# Substitutions in a nanobody directed at a Brevibacillus Gp138 domain protein

The starting design is a 115-residue nanobody (VHH) modelled against a phage protein Gp138 N-terminal domain-containing protein from Brevibacillus. All structures and binding outcomes here are computer predictions, not measurements. Residues are numbered sequentially along each chain, without an antibody numbering scheme.

Target sequence: MTPDPSGDLAKLIDGLVKKRLAEINVAFPCSILSYNKEKGIAVVQPLIQFSEDPPTPIQNVQALGMKKFVSIDRPPDIHFPELENGDVVYVVCADRQIRDALTGAVTQPSSKRIHDRNDAVIVGVFPCSL

Starting design: QVQLQESGGGLVQPGGSLRLSCAASGSSIAPYNLGWYRQPPGKQREWVATINDDNDLFYADSVKGRFAISRDNAKNTVYLQMNDLKPEDTAVYYCNADHGRETSWGQGTQVTVSS

Predicted complex (target, then binder):
């Protein structure tokens, strides 16, 4: 019994796996098109082009903020990053929808989307924009 | 899947105003990020304005202070009020609705700003 003498099964599996991997959004650099400092929300332009068409801007991307200790008698400093239009940032796409979990409660995702651009967050600014 | 249809485009003189409408059908726009994009003659489509599902507003620098995006979920419609129009605002304007992996585009409406 020859399990795959021509390699056709291996080629089929490889092709299906590559197709699914190409649909996954993980992380990529973006430039800031517009930024709301008060809410830490941006519209961003992905900078890596995989086709002849430029990637469409991502609307509603959250920038992660920081809480910094001040003193025992004072609340922490809370700030979102000081982003400006044109800054180059790194964006990470969550495994699942994150919106409902932002209350701090354990939740089930209300969507079946995975690795989706609409669950992207800004995790930092590249040194060229510091 | 939401279907979008723009209207309200036309010919206007510099300094003039237009209001674009984008009527949606097929489903409610309430959960969507809604945007306006434009394609100037011979150029790539560019982002103009966004209103997200929480009604936060975002504008391209070139239109900030002159354009206003709004939504009326009861009428299932998104609007773009364009004031102080300039010749460089000449383009086909497209409405966009984005929710997860589902992105919908309208057919576009022509705006021409010329004396």
């Amino acid at each position: 019994m020859t399990p795959d003498p021509s390699g056709d099964l291996a080629k089929l599996i490889d092709g299906l796996v590559k197709k699914r991997l190409a649909e996954i959004n993980v992380a990529f650099p973006c430039s800031i098109l517009s930024y709301n400092k008060e809410k830490g929300i941006a519209v961003v332009q992905p900078l890596i082009q995989f086709s002849e068409d430029p990637p469409t801007p991502i609307q509603n991307v959250q920038a992660l903020g920081m809480k910094k200790f001040v003193s025992i008698d004072r609340p922490p400093d809370i700030h979102f990053p000081e982003l400006e239009n044109g800054d180059v940032v790194y964006v990470v796409c969550a495994d699942r929808q994150i919106r409902d979990a932002l209350t701090g409660a354990v939740t089930q995702p209300s969507s079946k989307r995975i690795h989706d651009r609409n669950d992207a967050v800004i995790v930092g600014v590249f040194p060229c924009s510091l | 899947q939401v279907q979008l249809q723009e209207s309200g485009g036309g010919l206007v003189q510099p300094g003039g105003s237009l209001r674009l409408s984008c009527a949606a059908s097929g489903s409610s726009i309430a959960p969507y990020n809604l945007g306006w994009y434009r394609q100037p003659p011979g150029k790539q489509r560019e982002w103009v304005a966004t209103i997200n599902d929480d009604n936060d507003l975002f504008y391209a620098d070139s239109v900030k202070g002159r354009f206003a995006i709004s939504r009326d979920n009861a009428k299932n419609t998104v609007y773009l009020q364009m004031n102080d129009l300039k010749p460089e605002d000449t383009a086909v304007y497209y409405c966009n609705a984005d929710h997860g992996r589902e992105t919908s585009w309208g057919q576009g409406t022509q705006v021409t700003v010329s004396s």

The nanobody uses both its framework and its loops. Its Trp47 and Phe58 cover a patch of target strands formed by Leu33, Ser34, Asn36, Ile41 and Val43. Framework residues Tyr37, Gln44 and Trp105 lie along the target's Pro54, Thr56 and Pro57, and framework Asp61 hydrogen-bonds to target Asn85.

The binder's Asn33, Thr50, Asn52 and Asn96 gather around the target loop residues Gln59 and Asn60. In CDR2, Asp53 and Asp56 form salt bridges with target Arg99 and Lys39, respectively. In CDR3, Gly100 and Arg101 reach the target's Ile114, Asp116 and Asn118. This is the initial working design, and every substitution below is in the binder.

## 1. Thr50→Asp

Computed against the working design, Thr50→Asp is strongly negative for binding. Thr50, in CDR2, both hydrogen-bonds to target Gln59 and rests against it. With aspartate there, the model cannot place the nanobody reliably. A plausible reading is that this enclosed site suits a small, neutral hydroxyl side chain, whereas a carboxylate is costly to remove from water. Thr50 stays.

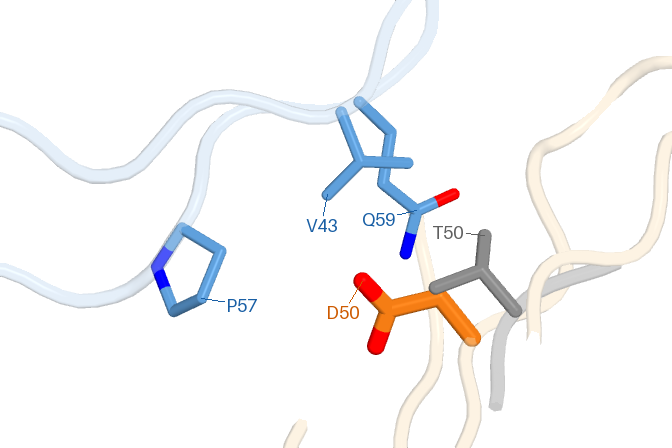
Thr50→Asp near target Val43, Pro57 and Gln59, with the old side chain in gray, the new one in orange and target residues in blue. These views use one predicted model apiece and draw its polar contacts as dashes; the text follows the consensus of the predictions, so the two can differ.

## 2. Gly100→Asp

The Gly100→Asp candidate is predicted to stabilize binding. Gly100, in CDR3, offers only a backbone hydrogen bond to target Asn118. Aspartate instead forms a salt bridge with target Arg113 and a hydrogen bond to Ser111, and this new charge pairing probably underlies the gain.

Elsewhere, binder Asn33 gains a hydrogen bond to target Asn60, and binder Asp61 settles against Asn85. Hydrogen bonds from binder Asn96 to Gln59 and from binder Arg101 to the Ile114 backbone are lost. Asp100 enters the working design.

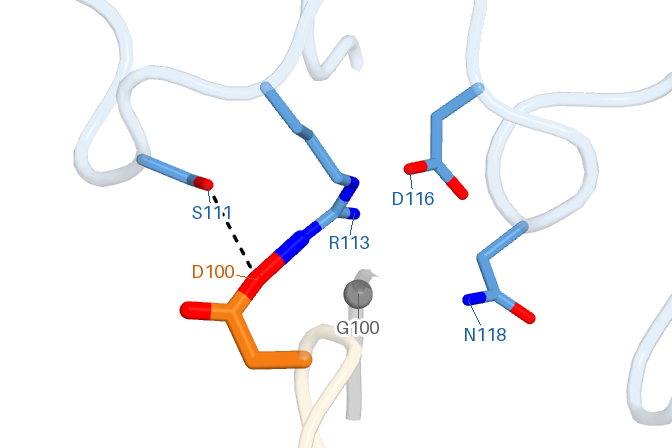
Gly100→Asp with target Ser111, Arg113, Asp116 and Asn118.

## 3. Asn33→Ile + Arg101→Gly

With Asn33→Ile + Arg101→Gly, recognition of the target is expected to improve. In CDR1, Asn33 touches target Gln59 and hydrogen-bonds to Asn60, while isoleucine gives up that bond and lies against both residues. In CDR3, Arg101 contacts target Arg113 and forms a salt bridge with Asp116, whereas glycine only grazes Arg113 and Asn118. Binder Asp100 also loses its bond to Ser111.

Isoleucine may supply a better-fitting surface, and removing Arg101 may relieve repulsion from target Arg113, but the two contributions cannot be separated. Both substitutions are carried forward.

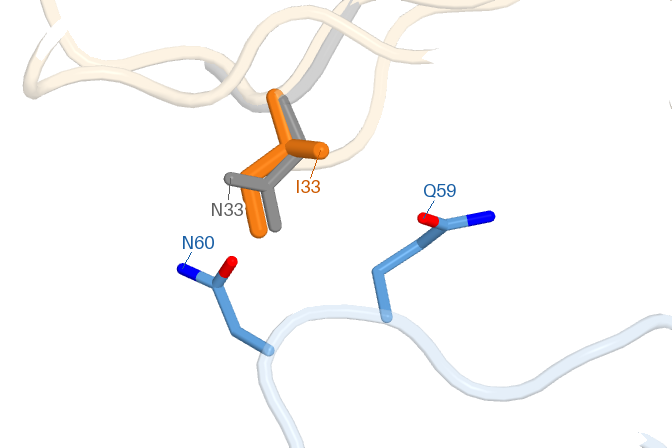
Asn33→Ile with target Gln59 and Asn60.

## 4. Thr50→Leu + Tyr59→Arg

The Thr50→Leu + Tyr59→Arg candidate is judged much worse in predicted binding than the working design. Leucine still touches target Gln59 but cannot hydrogen-bond to it, and binder Asn52 loses its close fit against Asn60. Binder position 59, also in CDR2, only brushes target Leu33 and Ser34 with either side chain.

The contact changes point toward position 50, in line with the aspartate result, although a cost from Arg59 cannot be excluded. Neither substitution is kept.

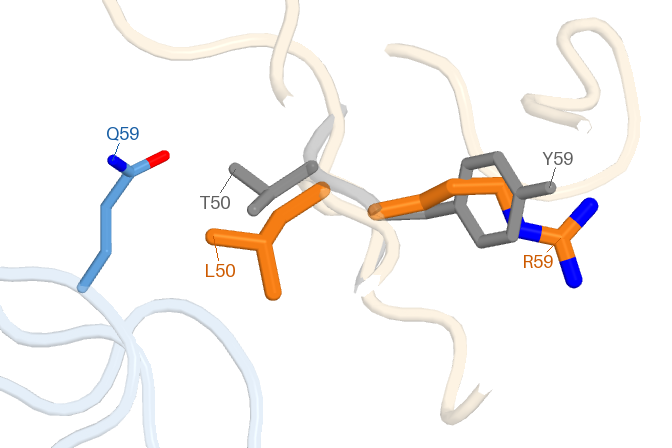
Thr50→Leu + Tyr59→Arg, with target Gln59 drawn.

## 5. Asp98→Glu

Asp98→Glu is expected to leave binding essentially as it is. This CDR3 aspartate makes only marginal contact with target Asn118, and the longer glutamate merely skims Asn118 and Gln59. Binder Asp100 recovers its hydrogen bond to Ser111 without evident benefit. Position 98 appears too peripheral for the extra length to matter, and Asp98 is retained.

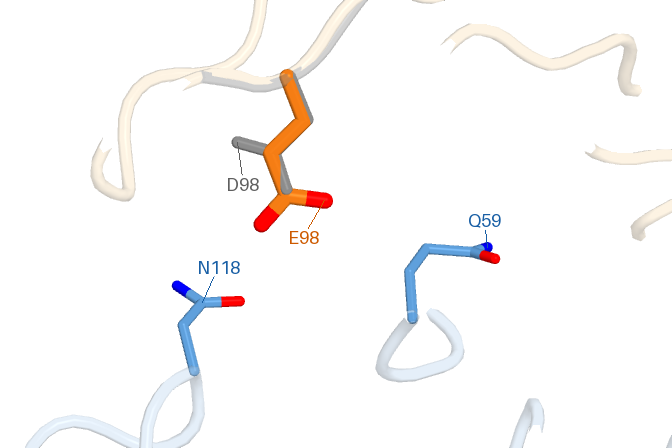
Asp98→Glu with target Gln59 and Asn118.

## 6. Ile33→Leu + Asp54→Ile

The binder with Ile33→Leu + Asp54→Ile is predicted to bind far less avidly than the working design. Ile33 sits against target Gln59 and Asn60, while Asp54, in CDR2, hardly reaches Lys39. The candidate has no dependable bound arrangement, so its new contacts are unknown.

Leucine branches farther from the backbone than isoleucine and may fit differently, and replacing Asp54 with a hydrophobic residue could disturb the CDR2 turn. Either might be responsible, and both are discarded.

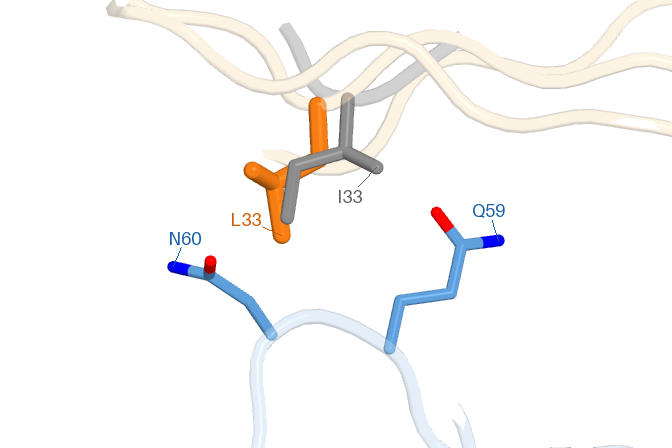
Ile33→Leu with target Gln59 and Asn60.

## 7. Asp54→Glu

Computed binding for Asp54→Glu is flat relative to the working design. The added methylene turns a glancing contact with target Lys39 into a salt bridge. That lysine already pairs with binder Asp56, and a further charge pair at an exposed edge may add little in competition with water. Asp54 stays.

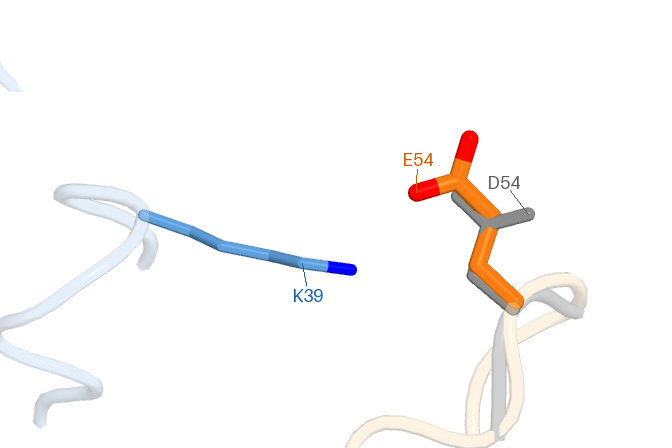
Asp54→Glu with target Lys39.

## 8. Asp53→Glu + Asp54→Glu

Asp53→Glu + Asp54→Glu is predicted to be neutral for binding. In the working design, Asp53 no longer shows its initial salt bridge with target Arg99 and only just reaches Asn60. Glu53 extends far enough to hydrogen-bond to Asn60, while Glu54 here remains as distant a partner of Lys39 as the aspartate is. This part of CDR2 seems to tolerate longer acids without profiting from them, and the pair is not adopted.

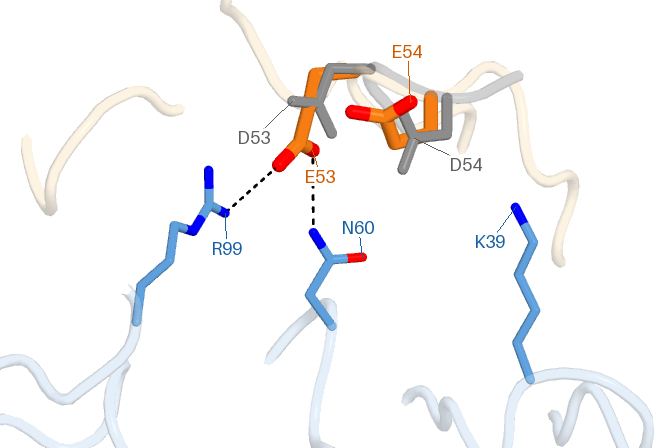
Asp53→Glu + Asp54→Glu with target Lys39, Asn60 and Arg99.

## 9. Asp53→Phe

If Asp53→Phe is made, modelled recognition of the target continues largely unaltered. Phenylalanine, like aspartate, has only slight contact with target Asn60, and binder Asn52 fits less closely against that residue. Tolerance of so different a side chain suggests that position 53 faces mostly solvent. The working design keeps Asp53.

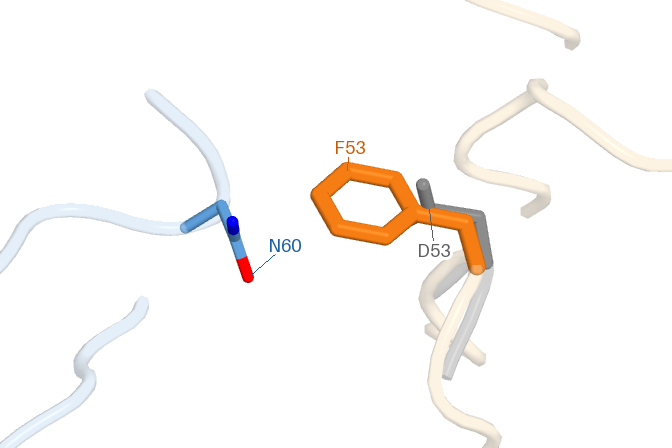
Asp53→Phe with target Asn60.

## 10. Asp53→Glu

Asp53→Glu alone is judged about equivalent to the working design in predicted binding. Glutamate again replaces a faint contact with a hydrogen bond to target Asn60. Since aspartate, glutamate and phenylalanine all fare alike, this bond probably contributes little. The substitution is not kept.

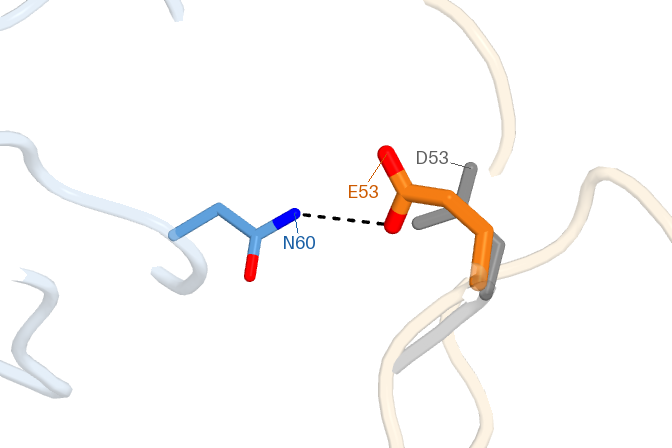
Asp53→Glu with target Asn60.

## 11. Asp100→Glu + Gly101→Arg

Asp100→Glu + Gly101→Arg is expected to weaken binding. Asp100 holds target Arg113 through a salt bridge and a backbone hydrogen bond, and glutamate keeps only the salt bridge. Where Gly101 makes light contact, the restored Arg101 lies against Arg113, without its earlier salt bridge to target Asp116.

The longer acid may position the loop less well, or the neighbouring positive charges may repel. The latter would agree with candidate 3, but neither candidate isolates position 101. Asp100 and Gly101 remain.

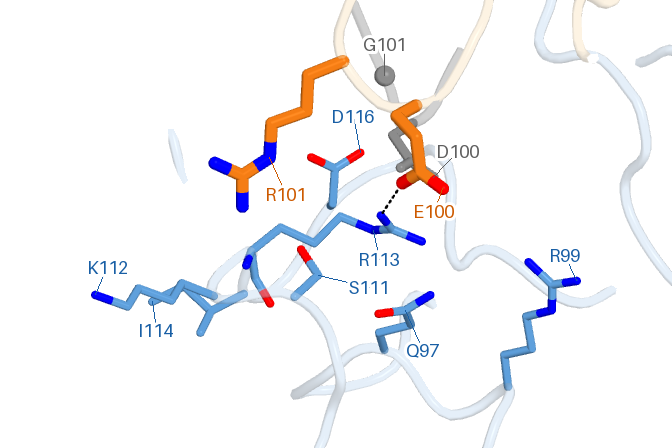
Asp100→Glu + Gly101→Arg with target Gln97, Arg99, the Ser111–Ile114 segment and Asp116.

## 12. Asp56→Ile

The binder with Asp56→Ile is predicted to bind about as avidly as the working design. Asp56, in CDR2, touches target Lys39 and forms a salt bridge with it. Isoleucine loses the charge pair but rests against both Lys39 and Asn36, and binder Asp53 gains a hydrogen bond to Asn60. These gains may offset the loss, or the salt bridge may be worth little. Asp56 is retained.

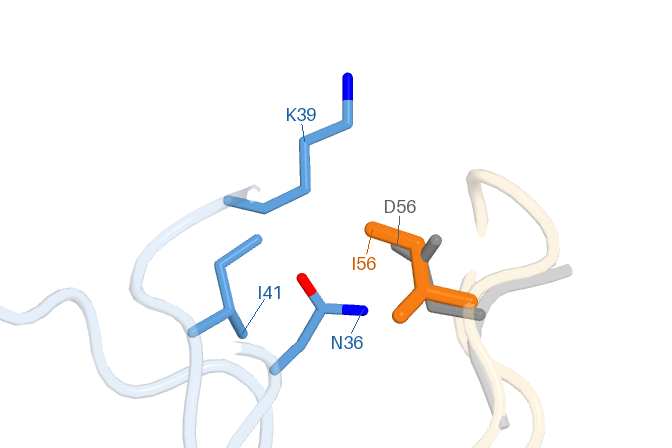
Asp56→Ile with target Asn36, Lys39 and Ile41.

## 13. Ile33→Leu + Phe58→His

The computed effect of Ile33→Leu + Phe58→His on binding is strongly negative. In the working design, Ile33 meets target Gln59 and Asn60, and the CDR2 ring of Phe58 spreads across target Ser34, Asn36, Ile41 and Val43. The model finds no convincing placement for the candidate.

Histidine is smaller and more polar than phenylalanine and may cover Ile41 and Val43 poorly. However, Leu33 is also present in candidate 6, which fares similarly, so the loss cannot be assigned to histidine. Neither substitution is carried forward.

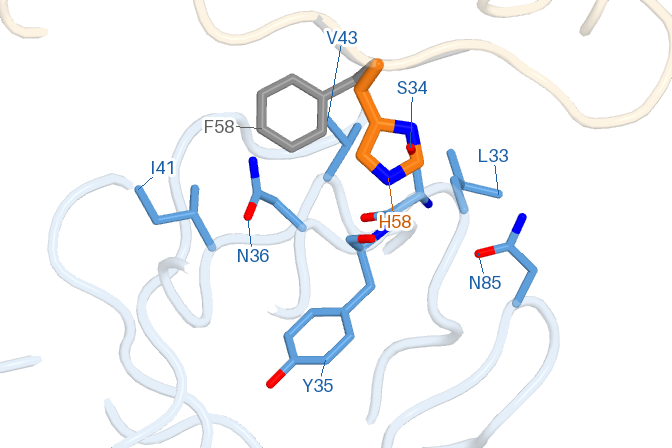
Phe58→His, with the variant laid onto the earlier design's pose, among target Leu33–Asn36, Ile41, Val43 and Asn85.

## 14. Asn52→Ser

Asn52→Ser is predicted to destabilize binding greatly. Asn52, in CDR2, lies against target Asn60 and hydrogen-bonds to it, whereas serine keeps no lasting contact with the target.

The surroundings also shift. Binder Tyr37 trades its hydrogen bond to target Gln59 for one to the Pro57 backbone, while coming to rest against Gln59. Binder Asn96 regains its bond to Gln59, and Asp61 loosens against Asn85. Because this substitution is made alone, it is good evidence that the site needs the reach of the asparagine amide. Asn52 stays.

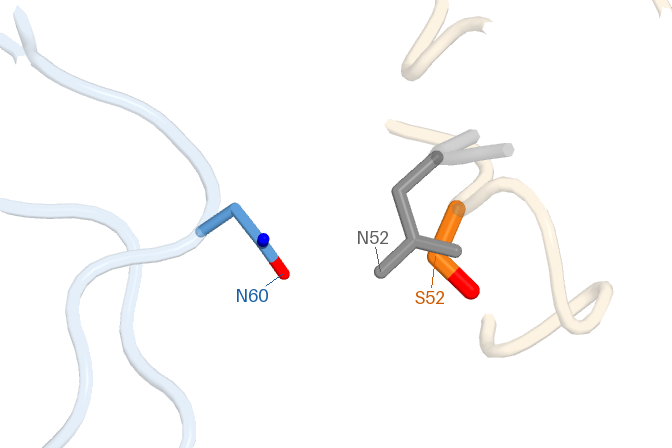
Asn52→Ser with target Asn60.

## 15. Ile33→Tyr + Phe58→Asp

With Ile33→Tyr + Phe58→Asp, recognition of the target is expected to deteriorate sharply. The candidate yields no trustworthy complex to compare with the contacts of Ile33 at target Gln59 and Asn60, or of Phe58 on the strands. Tyrosine may crowd the loop, and aspartate would put a charge beside hydrophobic target Ile41 and Val43. Their separate effects are unknown, and both are discarded.

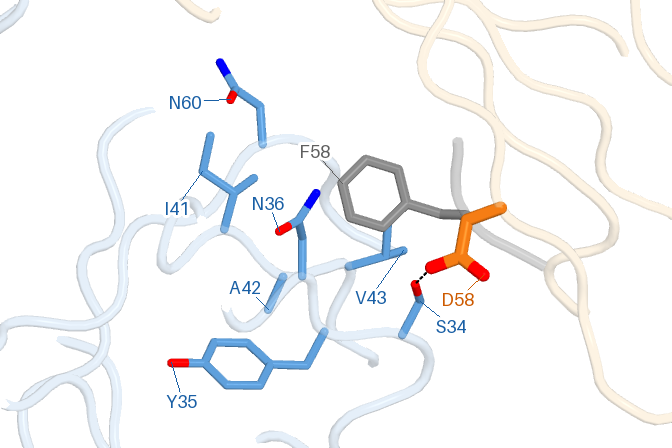
Phe58→Asp with target Ser34–Asn36, Ile41–Val43 and Asn60.

## Final design

The best design overall is candidate 3, which carries Asn33→Ile + Gly100→Asp + Arg101→Gly relative to the start. Its predicted binding is far better than that of the starting design, although confidence in the modelled interface is moderate.

Final sequence: QVQLQESGGGLVQPGGSLRLSCAASGSSIAPYILGWYRQPPGKQREWVATINDDNDLFYADSVKGRFAISRDNAKNTVYLQMNDLKPEDTAVYYCNADHDGETSWGQGTQVTVSS

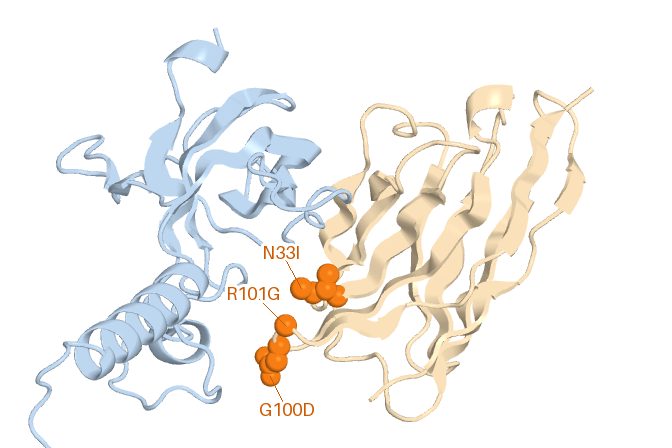
The whole final complex, with the target in pale blue, the binder in pale orange and side chains that differ from the start as orange spheres.

## What the predictions favor for this target

At the target's Gln59–Asn60 loop, the predictions favor precisely sized, neutral hydrogen-bonding partners: threonine at binder position 50 and asparagine at 52, alongside framework Tyr37. Isoleucine is the best-supported residue at binder position 33, though it is never tested alone. Target Arg113 favors an acid at binder position 100, with aspartate followed by glycine the best combination examined.

The strand patch around target Ile41 and Val43 appears to suit large aromatic side chains, supplied by binder Phe58 and Trp47. The evidence for Phe58 comes only from paired substitutions, and Trp47 is not varied. Binder positions 53, 54, 56 and 98 accept the single substitutions tried, and extra polar contacts there bring no predicted gain.

The predictions argue against placing aspartate at binder position 50 or shortening Asn52 to serine. With less certainty, because the changes come in pairs, they also disfavor leucine at 50, leucine or tyrosine at 33, polar replacements for Phe58, and arginine at 101 beside the target's Arg113.